Interviewer: How does the starting minibinder sit on its target, a putative ribosomal-protein-alanine acetyltransferase from Prochlorococcus?

Target: MRLNDIALNGLWSKSQWEYELKSDYRHCLGVSEQESLIAISCGWIVANQLDITAVAVDPRYRRLGLGSKILCALINHAKSKGATNATLEVNEENIDGINFYRSLGFLQVGYRKNYYKDLSSAILFSLYIDQ

Starting design: MPSLETMKKGLINMARNFQEATKDKDAKSSFENLIKSVEEAETIDDYNQLEEQFLEILKRYGLI

Structure prediction before any mutation:
Amino acid sequence: MRLNDIALNGLWSKSQWEYELKSDYRHCLGVSEQESLIAISCGWIVANQLDITAVAVDPRYRRLGLGSKILCALINHAKSKGATNATLEVNEENIDGINFYRSLGFLQVGYRKNYYKDLSSAILFSLYIDQ
Amino acid sequence: MPSLETMKKGLINMARNFQEATKDKDAKSSFENLIKSVEEAETIDDYNQLEEQFLEILKRYGLI
Repeated sequence: MRLNDIALNGLWSKSQWEYELKSDYRHCLGVSEQESLIAISCGWIVANQLDITAVAVDPRYRRLGLGSKILCALINHAKSKGATNATLEVNEENIDGINFYRSLGFLQVGYRKNYYKDLSSAILFSLYIDQ
Repeated sequence: MPSLETMKKGLINMARNFQEATKDKDAKSSFENLIKSVEEAETIDDYNQLEEQFLEILKRYGLI
């Protein structure tokens, strides 16, 4: 199965450019297979910062490295737009998400107490985007 | 560039796979309501708002 070569070469990249022109700096990249969306990453690019809002992988396609691939693609896209830093918030109880972001080099830079509606707290992560 | 209908089909399929994977009955209902809204979407702006809602459902129920 060759999930990566077709979808990551830009099915959603061209749609993302048109979407960017119509929405306030929101950028989404998708991975598709046979017209099914199987991974997505989204963020806001403002000035020189990427604010990552979501990384999701279809549960039938887990453990194939798609999350890291689609997030790295979003970061590279943001780099091409001048971003030098990427940030995100993750629920402190989301251990898998925390481990995922740390494995990609994100470092904790903050903590937001009672951030979510259920009063759980968020860890603020940051990654410097090397030019 | 995928058409609006191709994008809608992709989002619906992903939402159904998450719907089938979760045991949370409220999450299943939220995905069903989202899927119905995506089927009715007529513009790229509609799609983009629904894509964001999909991601919000995933975060709300701890699926990402």

Designer: All structures and binding effects here are predictions, with no binder made or assayed. On binder helix 1, Gly10 hydrogen-bonds backbone to backbone with target Leu37, and Lys9 pairs with target Glu35. Binder Met14, Asn17, Phe18 and Ala21 cover the target's stretch from Ala56 to Arg60. On helix 3, binder Glu51 pairs with target Arg26, while binder Leu55 rests on target Ile40, Cys42 and Ala54. This design is the baseline until a better one replaces it.

Interviewer: The first round swaps binder Phe18 to Leu and Glu51 to Lys. What happens?

Designer: Phe18 lies against target Val57, Asp58 and Pro59, and Glu51 meets target Arg26 and Ile40. The variant is predicted to bind far worse, with no reliable placement. Losing the ring and putting a positive charge near an arginine could both contribute.

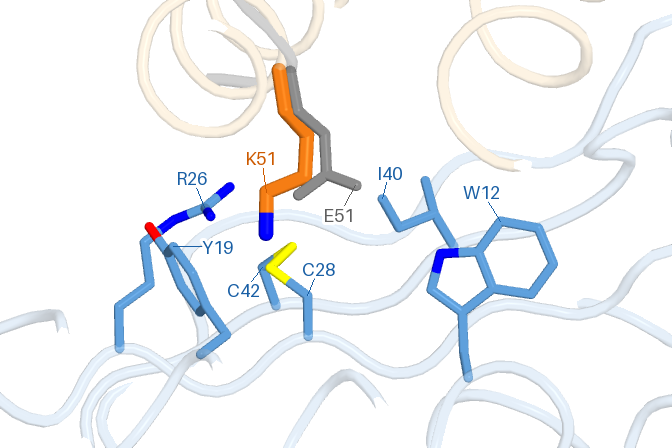
Glu51 to Lys, overlaid on the earlier pose near target Arg26 and Ile40, with the old side chain gray, the new one orange and target residues blue. Only one of the repeated predictions is pictured each time, with dashes for its possible hydrogen bonds; the text follows the consensus of the predictions, so the two can differ.

Interviewer: What about binder Glu52 to Arg with Leu63 to Phe?

Designer: The originals only graze target Arg26 and Arg62, respectively. The modelled interface deteriorates sharply, leaving the new contacts uncertain. Repulsion between arginines is plausible, but the swaps cannot be separated.

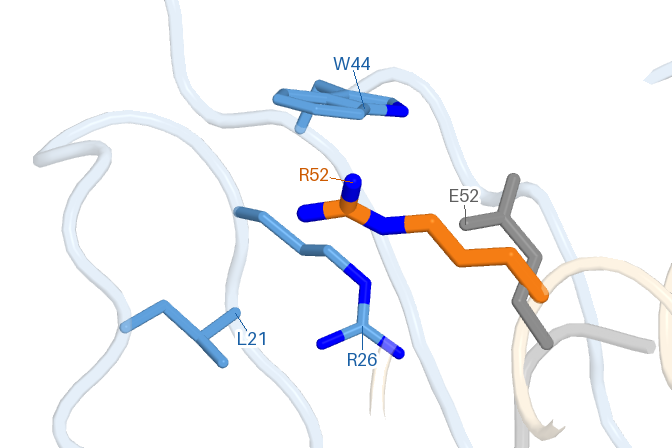
Glu52 to Arg, with target Leu21, Arg26 and Trp44.

Interviewer: And binder Tyr47 to Phe with Glu52 to Arg?

Designer: Tyr47 brushes target Trp12 and Leu37, as Glu52 does target Arg26. This pair is predicted to diminish binding greatly, and no clear arrangement emerges. Suspicion falls on the recurring Arg52, though neither round isolates it.

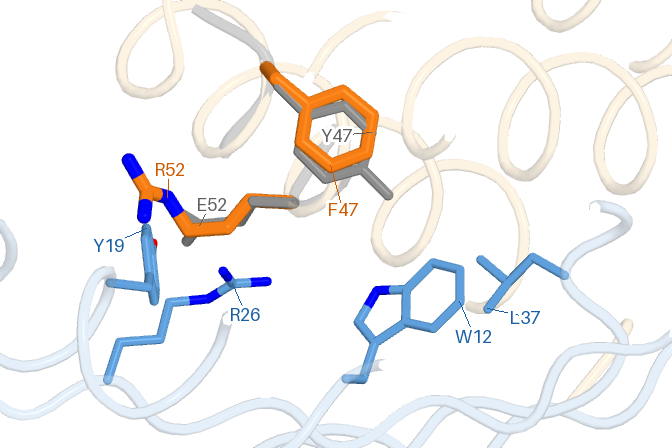
Tyr47 to Phe and Glu52 to Arg, overlaid on the earlier pose near target Trp12, Arg26 and Leu37.

Interviewer: How does binder Phe18 to Tyr fare with Glu51 to Lys?

Designer: These replace the ring on target Val57 to Pro59 and the salt bridge to target Arg26. Predicted binding is about unchanged, so the baseline stays. Tyr18 keeps most of the packing and hydrogen-bonds to the backbone of target Val57. Lys51 makes little contact, but binder Glu52 takes over the bridge. Since the first round also has Lys51, tyrosine appears to suit position 18 much better than leucine in that setting.

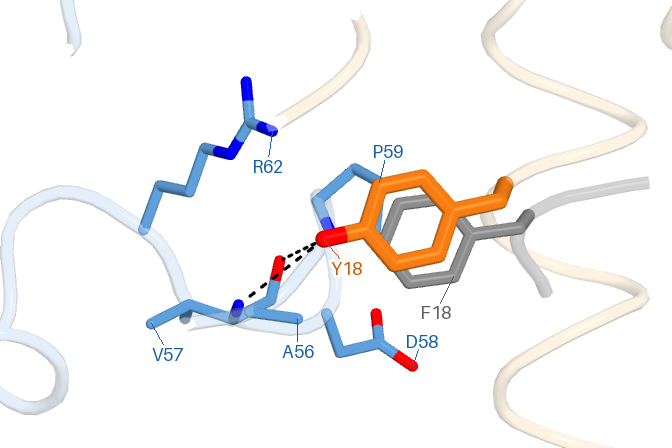
Phe18 to Tyr, with target Val57, Asp58 and Pro59.

Interviewer: What does binder Met7 to Lys do?

Designer: Met7 has no lasting contact with the target, yet the variant is predicted to bind much worse. Its position is unresolved, and the contacts offer no explanation.

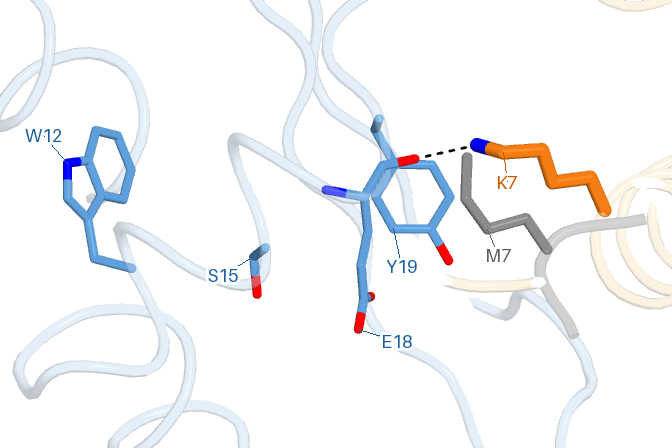
Met7 to Lys, with target Trp12, Glu18 and Tyr19.

Interviewer: Next come binder Phe18 to Trp and Lys59 to Gln.

Designer: Phe18 covers target Val57 to Pro59, and Lys59 hydrogen-bonds to the backbone of target Thr53. The modelled interface deteriorates severely, with no dependable pose. Tryptophan may be too bulky, or glutamine too short to keep that bond.

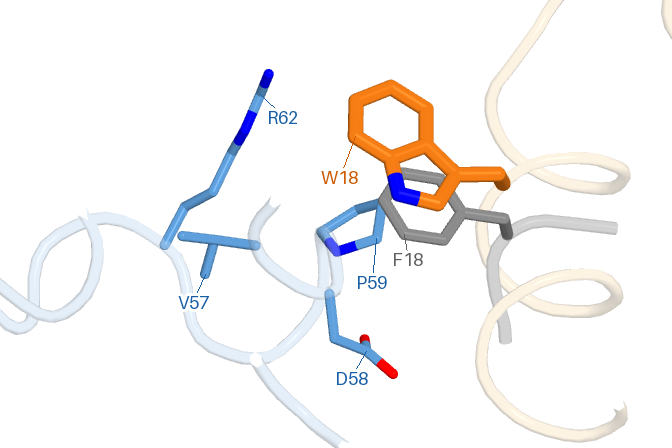
Phe18 to Trp, with target Val57, Pro59 and Arg62.

Interviewer: And binder Asp46 to Ser?

Designer: Asp46, on helix 3, has no steady partner on the target. The swap is predicted to diminish binding greatly. The binder finds no definite position, and no lost contact accounts for that.

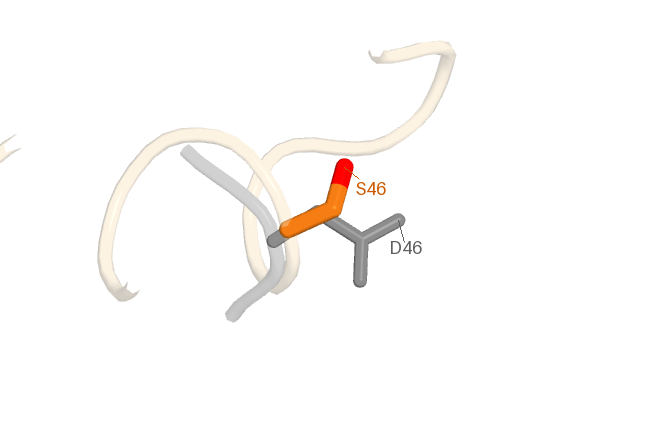
Asp46 to Ser, with no target residue near enough to draw.

Interviewer: What about binder Met7 to Lys with Asn17 to Ser?

Designer: Met7 lacks a steady contact, while Asn17 hydrogen-bonds to target Asp58 and leans on it and target Arg60. The pair is predicted to boost binding greatly, and both swaps enter the baseline. Lys7 forms a salt bridge with target Glu18, and Ser17 hydrogen-bonds to both Asp58 and Arg60. Serine makes the difference relative to Lys7 alone, perhaps because its small hydroxyl fits this charged loop. Whether it needs Lys7 is unknown.

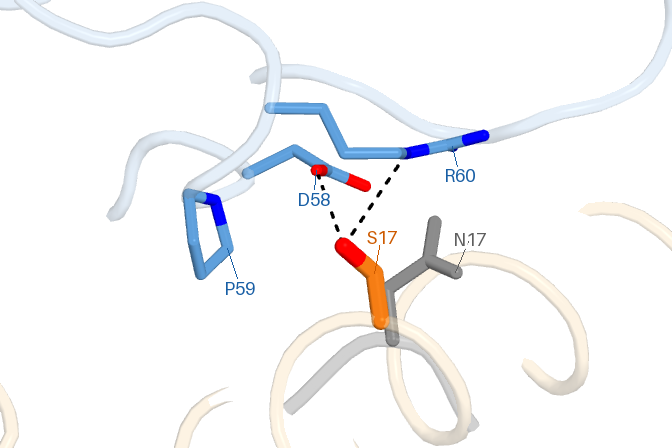
Asn17 to Ser, with target Asp58, Pro59 and Arg60.

Interviewer: How does binder Asp46 to Ser fare on this baseline?

Designer: Asp46 still has no regular target contact, and the variant is again predicted to bind far worse, without a trustworthy placement. An effect within the binder is possible, but the contacts do not show it.

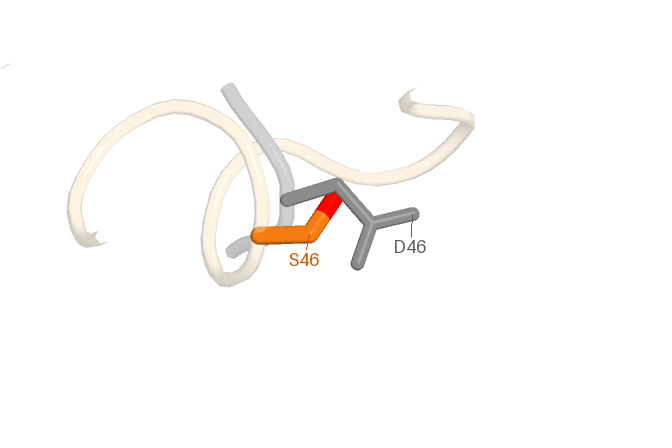
Asp46 to Ser, with no target residue in drawing range.

Interviewer: What follows from binder Lys59 to Leu?

Designer: Lys59 donates a hydrogen bond to the backbone of target Thr53. The modelled interface deteriorates badly, and the pose becomes uncertain. Leucine's side chain cannot make that bond, which is the likely cause.

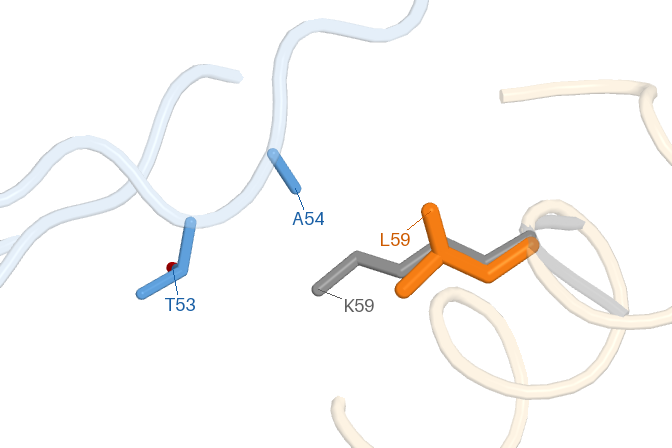
Lys59 to Leu, overlaid on the earlier pose near target Thr53 and Ala54.

Interviewer: And binder Met14 to Phe with Leu55 to Ile?

Designer: Met14 nestles among target Leu37, Ala56, Val57 and Asp58, and Leu55 against target Ile40 and Ala54. This design is predicted to bind worse. Ile55 keeps those partners, and Phe14 reaches target Ile38, Ala39 and Ile40, but the binder shifts. Its Asn13 gains a hydrogen bond to target Ser36, while its Gly10 loses the one to target Leu37. The rigid ring may lever helix 1 out of place, though Ile55 could contribute.

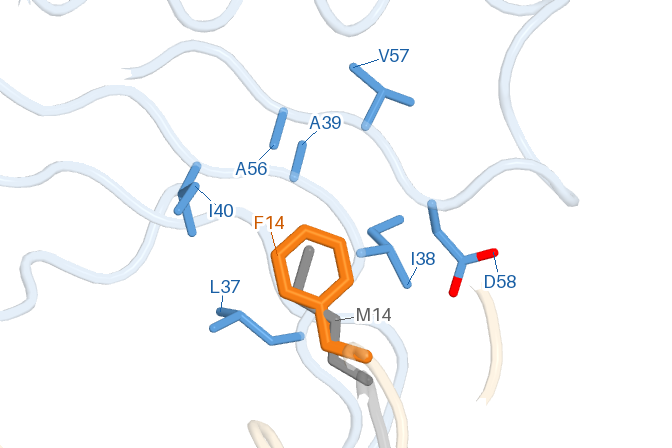
Met14 to Phe, with target Leu37, Ile38, Ile40 and Ala56.

Interviewer: What about binder Glu52 to Lys with Leu58 to Ala?

Designer: The originals lightly touch target Arg26 and Ala56, respectively. Together the swaps are predicted to diminish binding sharply. Lys52 lies against Arg26, Ala58 has no steady contact, and binder Gly10 loses its backbone bond. Like charges side by side, or a gap left by the leucine, might unsettle the fit.

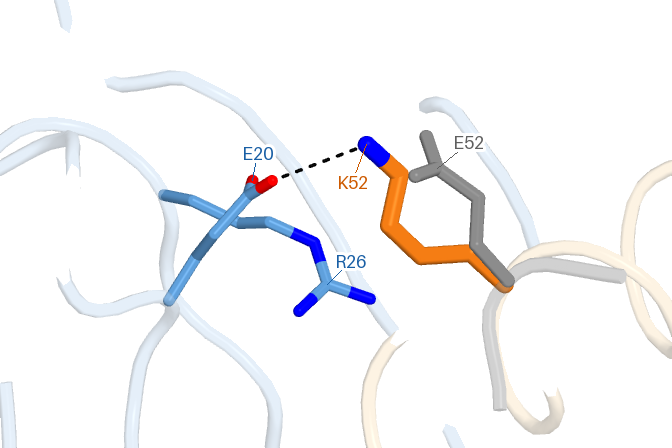
Glu52 to Lys, with target Glu20 and Arg26.

Interviewer: What does binder Gly10 to Tyr do?

Designer: Gly10 makes the backbone bond with target Leu37. The variant is predicted to bind far worse and cannot be placed with confidence. Backbones this close probably leave no room for a large ring.

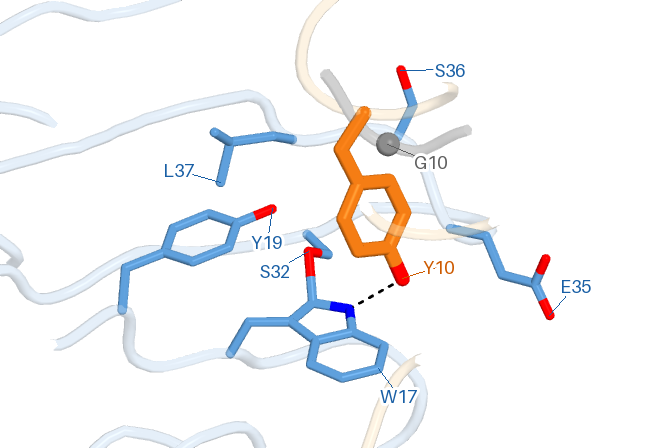
Gly10 to Tyr, with target Glu35, Ser36 and Leu37.

Interviewer: And binder Ile64 to Tyr?

Designer: This terminal residue rests on target Ala56, and its backbone hydrogen-bonds to target Asn94. The modelled interface deteriorates steeply, with no settled arrangement to inspect. Tyrosine may be too long to preserve both contacts.

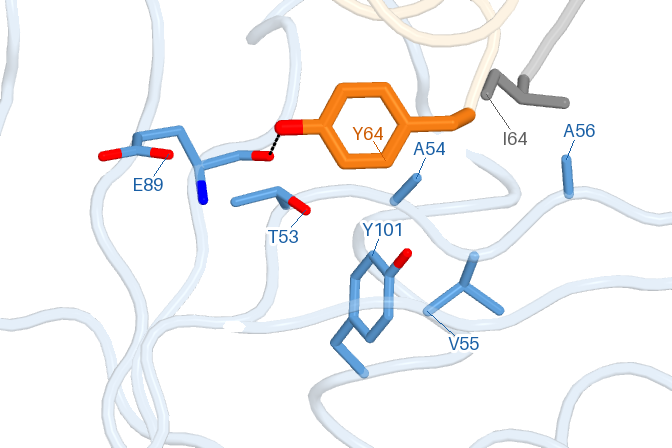
Ile64 to Tyr, with target Ala56, Glu89 and Tyr101.

Interviewer: Next are binder Leu55 to Tyr and Leu58 to Phe.

Designer: Leu55 sits on target Ile40 and Ala54, and Leu58 skims target Ala56. The pair is predicted to bind much worse, and its contacts are unresolved. Either ring could crowd a surface that accommodates leucine.

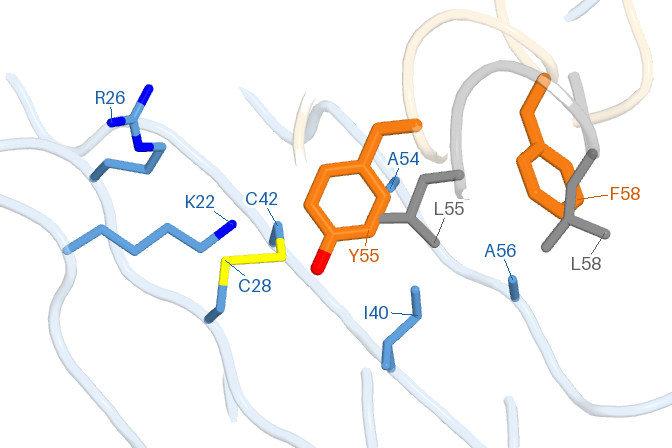
Leu55 to Tyr and Leu58 to Phe, with target Ile40, Ala54 and Ala56.

Interviewer: What about binder Phe31 to Leu?

Designer: Phe31, on helix 2, makes no sustained target contact. The swap is predicted to boost binding and joins the baseline. Leu31 makes none either, so contacts do not explain the gain. The binder's helices may simply fit together better.

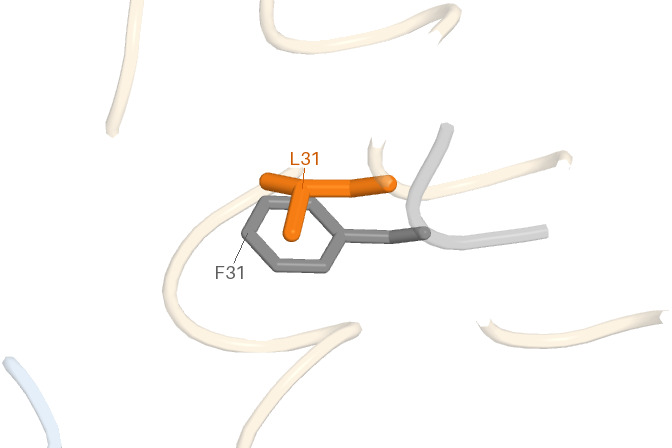
Phe31 to Leu, with no target residue close enough to show.

Interviewer: And binder Leu34 to Ala with Asp46 to Ser?

Designer: Neither original steadily engages the target. The modelled interface improves, and both swaps are kept. The new residues also lack steady contacts, although binder Lys59 now lies against target Thr53 as well as bonding to it. Ser46 fares badly alone on earlier baselines, so Ala34, the inherited Leu31, or both may alter how the fold accommodates it.

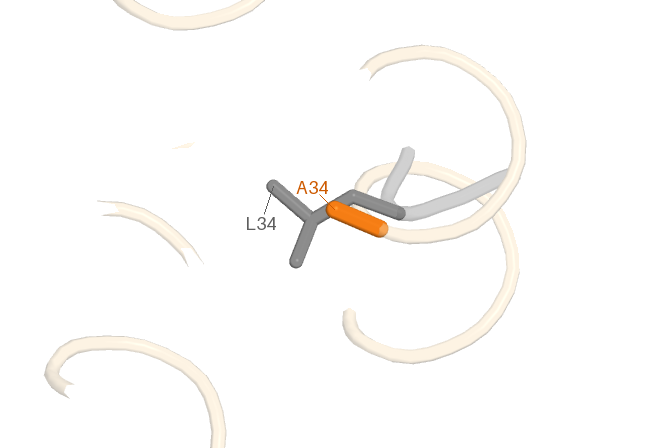
Leu34 to Ala, with no target residue near enough to draw.

Interviewer: How about binder Met1 to Ile with Ser17 to Glu?

Designer: Met1 touches target Glu20, and Ser17 hydrogen-bonds to target Asp58 and Arg60. The variant is predicted to bind far worse. Ile1 loses its contact, while Glu17 forms a salt bridge with Arg60 but brings its negative charge close to Asp58. That repulsion may outweigh the bridge, though losing Met1 could also matter.

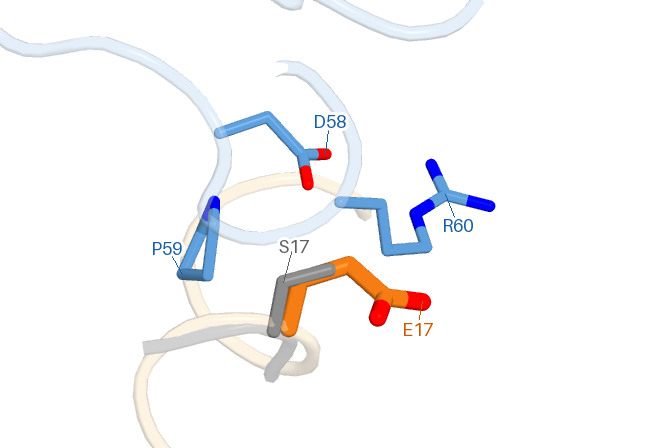
Ser17 to Glu, with target Asp58, Pro59 and Arg60.

Interviewer: Which design comes out best overall?

Designer: The one carrying Met7 to Lys, Asn17 to Ser, Phe31 to Leu, Leu34 to Ala and Asp46 to Ser: MPSLETKKKGLINMARSFQEATKDKDAKSSLENAIKSVEEAETIDSYNQLEEQFLEILKRYGLI

It is predicted to bind far better than the start, with a confidently modelled interface. Its Lys7 now pairs with target Glu20, though close to the like charge of target Lys22.

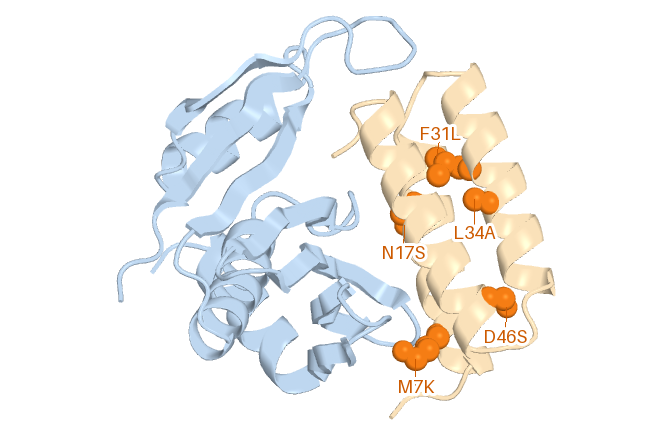
The whole final complex, with the target pale blue, the binder pale orange and side chains that differ from the start as orange spheres.

Interviewer: So what does this target want from a binder?

Designer: On binder helix 1, the predictions favor glycine at 10, allowing backbone bonds to target Glu35 and Leu37, and flexible methionine at 14 against target Leu37 and Ala56. They favor a small hydroxyl at 17 for target Asp58 and Arg60, and phenylalanine, or possibly tyrosine, at 18 over target Val57 and Pro59.

On helix 3 and the tail, they favor an acid at 51 facing target Lys22 and Arg26, leucine at 55 on target Ile40 and Ala54, lysine at 59 for the backbone of target Thr53, and isoleucine at 64 on target Ala56.

They disfavor tyrosine at binder positions 10 and 64, and leucine at 59. Rings at 14, 55 and 58, an acid at 17 and a positive charge at 52 also look unfavorable, though that evidence comes only from paired swaps. Positions away from the target matter to predicted binding too, and a swap that fares badly alone can still belong in a better combination.